# Fitting a Helical Minibinder to a Head-Tail Adaptor

How can helices grip a surface of strands and loops where leucine and proline lie beside serine, histidine and arginine? Covering nonpolar groups releases water favorably, but covering polar ones is costly unless they gain new partners. Our target, a head-tail adaptor protein from Actinomycetes, poses this problem.

Target sequence: MDSLVVLRPRMTVDRYSSVEKPDWTLPPERITVPFLVSVQPLSSSEDGPERPAVTTTWRLLTPPGRDLDLRSVDRVEVNGEMTMSVVGDVARYRAGAPGRVHHVRAALERVAG

Starting 84-residue minibinder: SLLEKFAKEAVEVFKDHPELYKKFLDILKNADEKDKDEVFYILMTMIFEVASQKTAFKLSFMLLDLLESGKVTFSDIYNAIKNQ

Modelled complex:
């Protein structure tokens, strides 16, 4: 089980394209998650053509009935030790009621390392 | 195998919860593979009711790995647990 802090980047707008992009040169918003999650390696025990360099991919799972406002642009700090980026989309699984999330899954990769 | 490890530990965490154990097995027996994500959520919720958070996360990831492998059906999981 792991403690999590969401690092929400400040967004800056390119004047010419109007595209918002994360600006990691600015201090991010730190959002402490009030519940434990689980972060574990996705690519354990690889004997394929590509060796251990791909073990930097991880999975995040929230407990049932807990929503996590995690966005694809965010980073996360795990146990106050590792900083990871979200890879691809954040999967939100919903049950019944509109807007109610029953768990969140995400792929992560290390930022530093 | 991962399936055997999951089945063994699932039996252990439900050992003192016969009503929930029966319900867990009934869900596995009757599950449709196209409802995989919803069935996973229901099974995960039941595991969290009977196990510590640490054990429940462990079992939940094992179950997720089995289901995402594409090689293990709900029926296979049902039979593995029942044969413990």
């Amino acid at each position: 089980m792991d403690s999590l802090v969401v690092l929400r980047p400040r967004m800056t707008v390119d004047r010419y394209s109007s595209v918002e992009k994360p600006d990691w040169t600015l201090p991010p918003e730190r959002i402490t998650v009030p519940f434990l999650v689980s972060v574990q390696p996705l690519s354990s025990s690889e004997d394929g053509p590509e060796r251990p360099a791909v073990t930097t991919t991880w999975r995040l799972l929230t407990p049932p009935g807990r929503d996590l406002d995690l966005r694809s642009v965010d980073r996360v700090e795990v146990n106050g030790e590792m900083t990871m980026s979200v890879v691809g989309d954040v999967a939100r699984y919903r049950a019944g009621a509109p807007g109610r999330v029953h768990h969140v899954r995400a792929a992560l990769e290390r930022v530093a390392g | 195998s991962l399936l055997e490890k999951f089945a063994k530990e699932a039996v252990e965490v439900f050992k003192d919860h016969p009503e929930l154990y029966k319900k867990f097995l009934d869900i596995l027996k009757n599950a449709d593979e196209k409802d995989k994500d919803e069935v996973f959520y229901i099974l995960m919720t039941m595991i969290f009711e009977v196990a510590s958070q640490k054990t429940a996360f462990k079992l939940s990831f094992m179950l997720l790995d089995l289901l995402e492998s594409g090689k293990v059906t709900f029926s296979d999981i049902y039979n593995a647990i029942k044969n413990q």

Every structure and binding effect here is computed, and none is measured. Mutations always belong to the binder, and each mutant is built on and compared with the best design so far, called the template.

## p.Phe61Glu, p.Leu64Gly and p.Asp65Glu

On binder helix 4, Phe61 covers target Ser38, Gln40, Arg59 and Leu61, while Leu64 touches target Arg105 and Asp65 pairs with target Arg59. What happens with glutamate, glycine and glutamate in their places?

The mutations are predicted to destabilize the complex greatly, and no reliable pose emerges. Glycine may loosen the helix, but the effects cannot be separated.

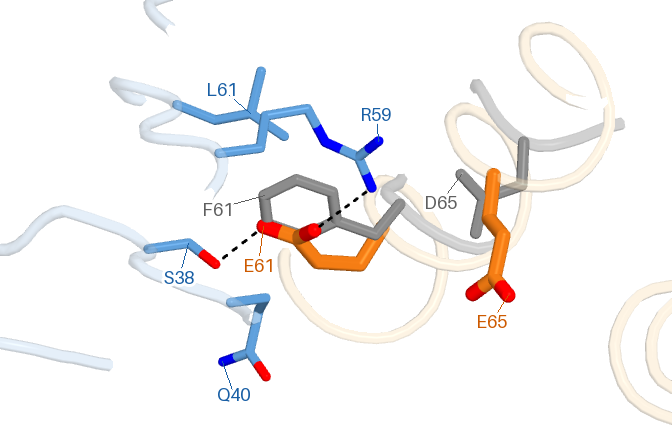
p.Phe61Glu and p.Asp65Glu, with old side chains gray, new ones orange, and target Ser38, Gln40, Arg59 and Leu61 blue. Only one of the repeated predictions is pictured each time, with dashes for its possible hydrogen bonds; the text counts only contacts that most of the models share.

## p.Phe40Tyr, p.Met44Gln and p.Phe48Trp

On binder helix 3, Phe40 meets target His103, Met44 meets target Leu61, Pro64 and His103, and Phe48 meets target Pro63 and Pro64. How does this face respond to more polarity and bulk?

Destabilization is predicted, with the binder's placement uncertain. Burying an amide or crowding the rings could be responsible.

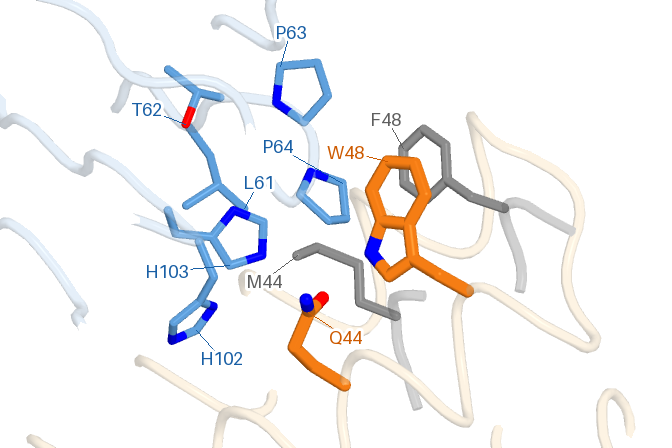
p.Met44Gln and p.Phe48Trp beside target Leu61, Pro63, Pro64 and His103.

## p.Met44Leu

Can leucine stand in for binder Met44 against target Leu61, Pro64 and His103?

This swap is predicted to destabilize the complex. Without a trustworthy pose, we can only infer that flexible, unbranched methionine fits better.

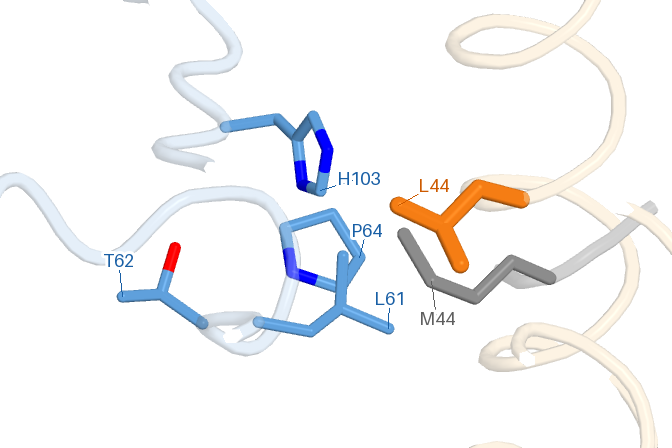
p.Met44Leu with target Leu61, Thr62, Pro64 and His103.

## p.Phe40Ala, p.Phe57Leu and p.Leu64Ile

Binder Phe57, on helix 4, spans target Met1, Val37, Ser38 and Leu61 through Pro63. Binder Phe40 and Leu64 touch target His103 and Arg105, respectively. What follows from removing both rings and moving the leucine's branch?

A large destabilization is predicted, and the arrangement is unresolved. Lost aromatic surface is a plausible cause.

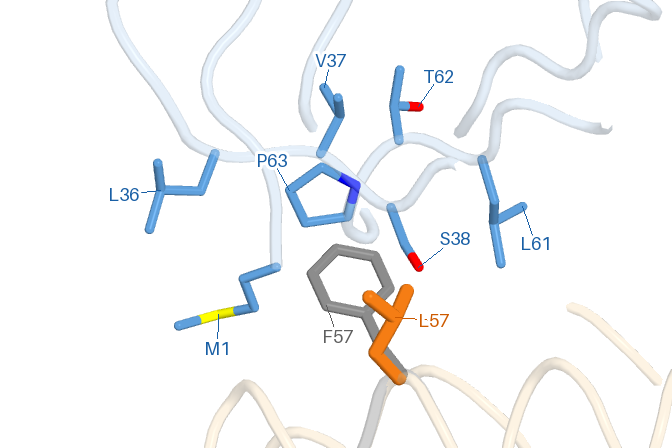
p.Phe57Leu overlaid on the template's pose, near target Met1, Val37, Ser38 and Pro63.

## p.Tyr41Asp

Binder Tyr41, on helix 3, rests against target His102 and His103. What does a small acid do here?

Predicted stability is essentially unchanged, so the template keeps tyrosine. The aspartate touches target Tyr93 and hydrogen-bonds to target His103, perhaps offsetting the lost ring.

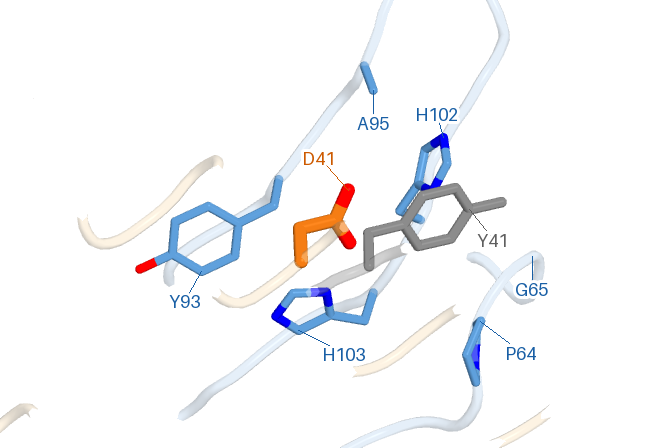
p.Tyr41Asp among target Tyr93, His102 and His103.

## p.Phe61Glu

What if glutamate alone replaces binder Phe61 over target Ser38, Gln40, Arg59 and Leu61?

The mutation is predicted to stabilize the complex, and this mutant becomes the template. Glutamate still touches target Gln40 and Leu61, hydrogen-bonds to Ser38, and makes a salt bridge and a backbone hydrogen bond with Arg59. Binder Leu64 also reaches that arginine. Satisfying polar groups probably explains the gain, suggesting that the first mutant suffered from its accompanying mutations.

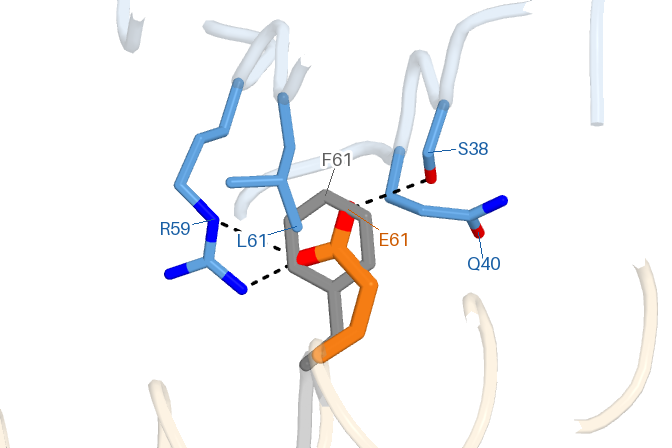
p.Phe61Glu facing target Ser38, Gln40, Arg59 and Leu61.

## p.Ser60His

Binder Ser60, on helix 4, only grazes target Leu61. What comes of putting a ring there?

Histidine is predicted to destabilize the complex severely. No dependable geometry results, but there may be room for only a small residue.

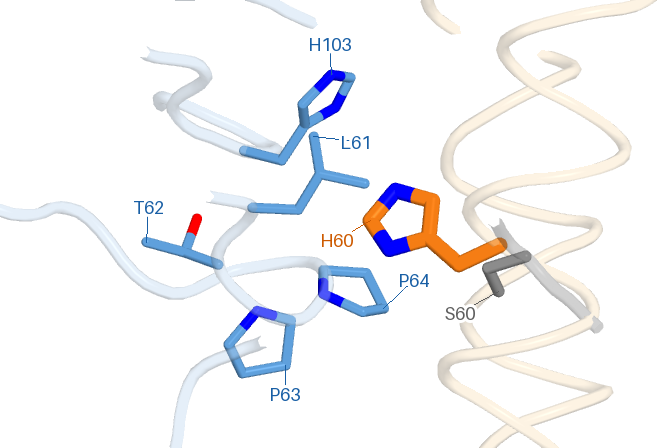
p.Ser60His near target Leu61, Pro63 and His103.

## p.Tyr41Lys, p.Lys54Arg and p.Glu61Lys

Binder Tyr41 now touches target Ala95 and His102, Lys54 on helix 4 touches target Met1, and Glu61 pairs with target Arg59. How do basic replacements fare?

They are predicted to destabilize the complex sharply, leaving its structure in doubt. Repulsion between binder Lys61 and target Arg59 may contribute.

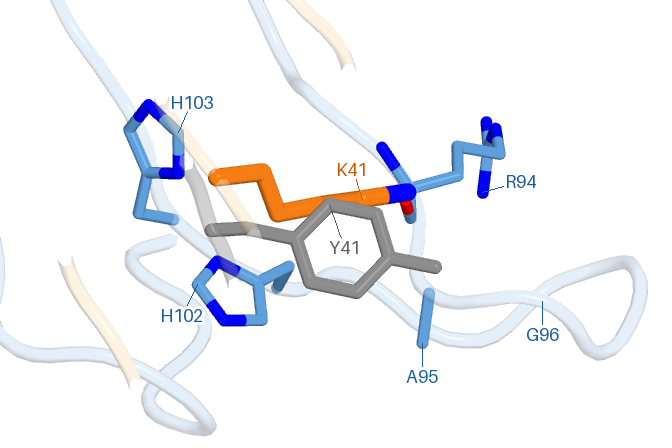
p.Tyr41Lys beside target Arg94, Ala95 and His102.

## p.Phe40Trp

Binder Phe40 lies against target His103 and Arg105. What does a larger ring bring?

The prediction is a less stable complex. Tryptophan adds contact with target Leu61, as does binder Leu64, and binder Tyr41 reaches target Pro64. However, binder Met44 loses target Leu61, and binder Glu61 loses its backbone hydrogen bond, so the bulk seems to displace useful neighbors.

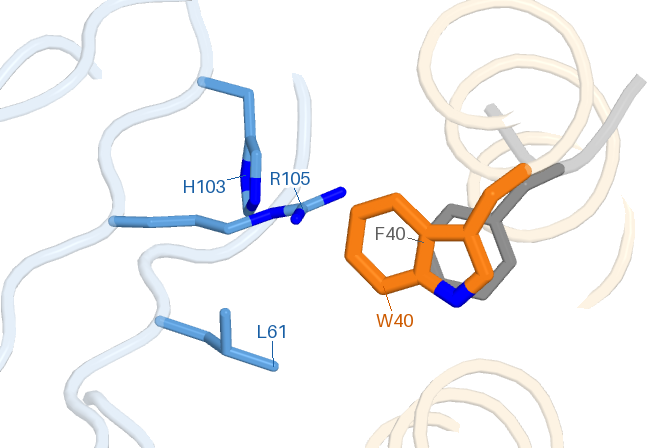
p.Phe40Trp with target Leu61, His103 and Arg105.

## p.Phe48Ala, p.Asp65Ser and p.Glu68Gln

Binder Phe48 covers target Pro63 and Pro64, while Asp65 and Glu68 on helix 4 form salt bridges with target Arg59 and Arg105. What if the ring and both charges go?

The complex is predicted to be much less stable, with no credible pose. Lost packing, lost charge pairing or both could account for it.

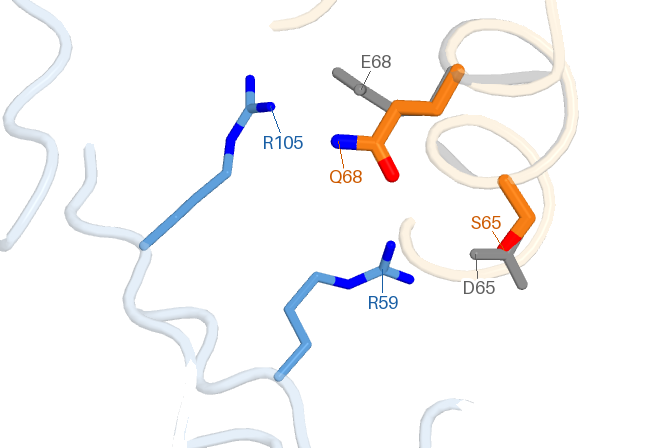
p.Asp65Ser and p.Glu68Gln overlaid on the template's pose, with target Arg59 and Arg105.

## p.Asp37Glu, p.Phe48Val and p.Glu61Pro

Binder Asp37, on helix 3, touches target Tyr93 and pairs with target Arg105. What if it lengthens, valine replaces the ring over the target's prolines, and proline replaces the glutamate facing target Ser38 and Arg59?

Strong destabilization is predicted, and the contacts cannot be assigned. Proline, which lacks the amide hydrogen that helices rely on, is one suspect.

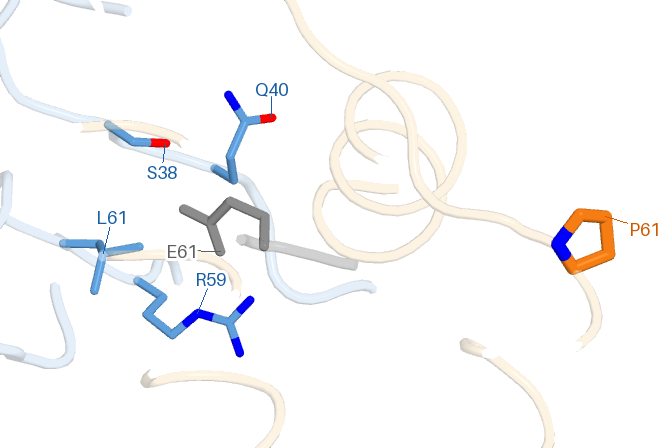
p.Glu61Pro overlaid on the template's pose, near target Ser38, Gln40, Arg59 and Leu61.

## p.Phe57Ala

Binder Phe57 currently contacts target Met1, Leu36, Val37, Ser38 and Pro63. What does trimming it to a methyl group do?

This alone is predicted to destabilize the complex greatly. The binder finds no convincing placement, suggesting that the ring is an anchor.

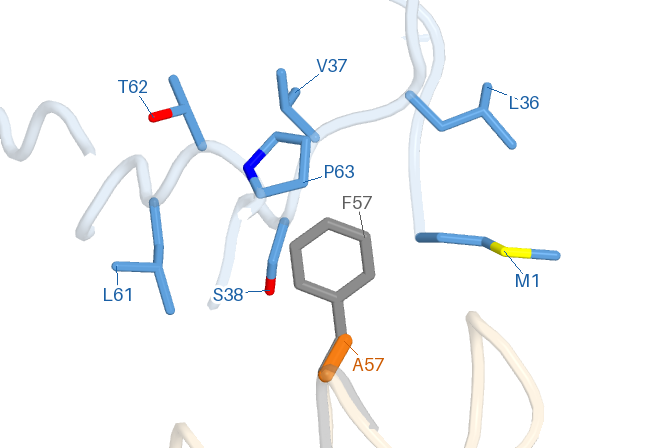
p.Phe57Ala overlaid on the template's pose, among target Met1, Leu36, Val37, Ser38 and Pro63.

## p.Tyr41Leu, p.Glu61Trp and p.Glu68Gln

Binder Tyr41 touches target Ala95 and His102, while binder Glu61 and Glu68 pair with target Arg59 and Arg105. How do leucine, tryptophan and glutamine compare?

Together they are predicted to stabilize the complex greatly, and all enter the template. Leucine nestles among target Pro64, Tyr93 through Ala95, and Val101 through His103. Tryptophan keeps a hydrogen bond to target Ser38 while covering target Gln40 and Arg59 through Leu61. Glutamine merely brushes the arginines.

Binder Glu38 and Ile42 also reach target Ala95, and binder Thr45 meets target Pro64, although binder Leu64 leaves target Arg59. Broader packing probably outweighs the lost salt bridges, but no single mutation can claim the gain.

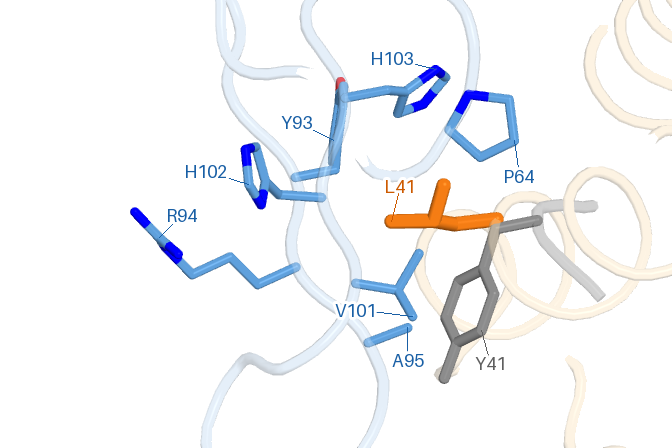
p.Tyr41Leu among target Pro64, Tyr93, Ala95, Val101 and His103.

## p.Leu41Gln, p.Lys54Arg and p.Gln68Glu

Binder Leu41 sits between target Tyr93 and His103, Lys54 touches target Met1, and Gln68 skims the target's arginines. What does a more polar combination do?

Predicted stability holds about level, and the template stays. Binder Gln41 makes backbone hydrogen bonds with target Arg94 and His102, Glu68 pairs with target Arg105, and Arg54 scarcely reaches target Met1. Binder Met44 and Thr45 gain contacts with the target's histidines, but binder Asp37 loses its salt bridge, and Glu38 and Ile42 leave target Ala95. These exchanges appear to cancel.

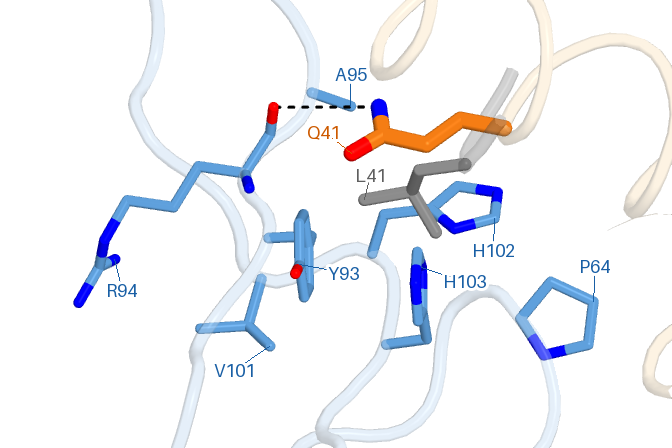
p.Leu41Gln with target Arg94, His102 and His103.

## p.Trp61Leu

Binder Trp61 hydrogen-bonds to target Ser38 and covers target Gln40 and Arg59 through Leu61. Can a smaller nonpolar residue serve?

Leucine is predicted to destabilize the complex heavily. Of those partners it retains only Gln40 and Leu61. Binder Phe40 and Leu41 lose target His103 and His102, respectively, while binder Met44 and Phe57 gain target His103 and Thr62. Tryptophan's breadth and hydrogen bond probably both matter.

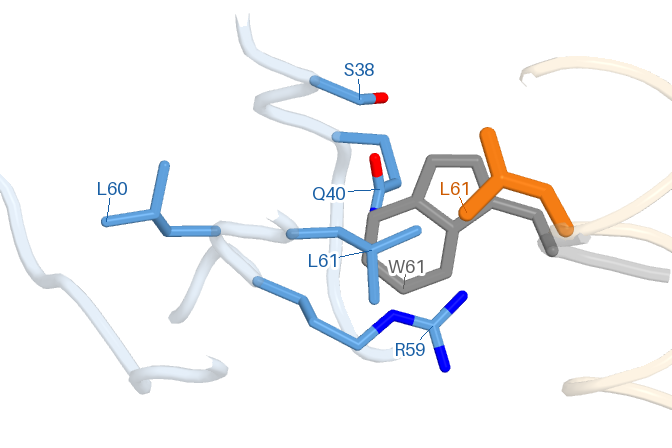
p.Trp61Leu facing target Ser38, Gln40, Arg59, Leu60 and Leu61.

## p.Phe48Lys

How does lysine fare where binder Phe48 covers target Pro63 and Pro64?

A far less stable complex is predicted, with no settled pose. Aromatic faces stack well against proline, and a flexible, charged chain is probably a poor substitute.

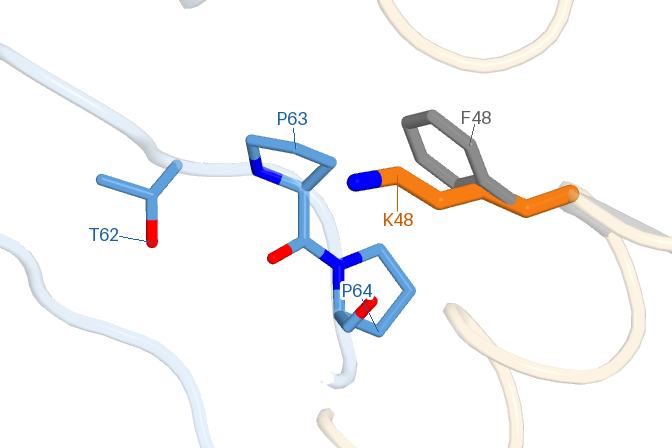
p.Phe48Lys overlaid on the template's pose, beside target Thr62, Pro63 and Pro64.

## What the target asks of a binder

The best design overall carries p.Tyr41Leu, p.Phe61Trp and p.Glu68Gln relative to the start, and is predicted to form a far more stable complex.

Final sequence: SLLEKFAKEAVEVFKDHPELYKKFLDILKNADEKDKDEVFLILMTMIFEVASQKTAFKLSWMLLDLLQSGKVTFSDIYNAIKNQ

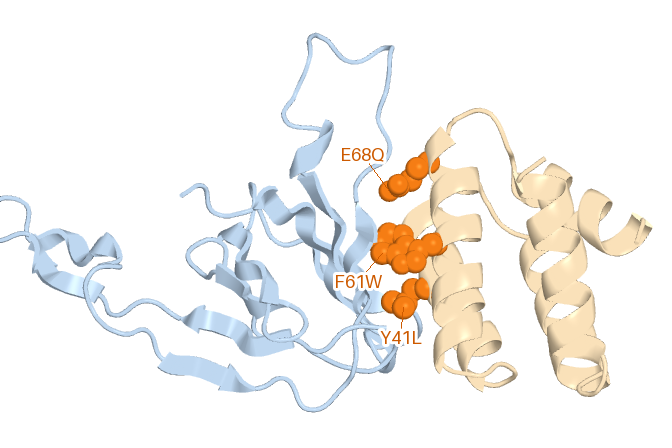
The final complex, with the target pale blue, the binder pale orange, and side chains that differ from the start as orange spheres.

The predictions favor phenylalanine at binder position 57, against target Met1, Val37 and Pro63, and at 48, over the target's prolines. At binder position 61 they favor a side chain that hydrogen-bonds to target Ser38, with broad tryptophan in the best design. Methionine is preferred to leucine at 44, and phenylalanine to tryptophan at 40.

Binder position 41 appears to accept either snug leucine packing or polar hydrogen bonding. Binder Asp37 and Asp65 pair with target Arg105 and Arg59, though neither is tested alone, while a charge at 68 seems optional. The predictions argue against enlarging binder Ser60, removing the ring at 57, or placing lysine at 48 or leucine at 61.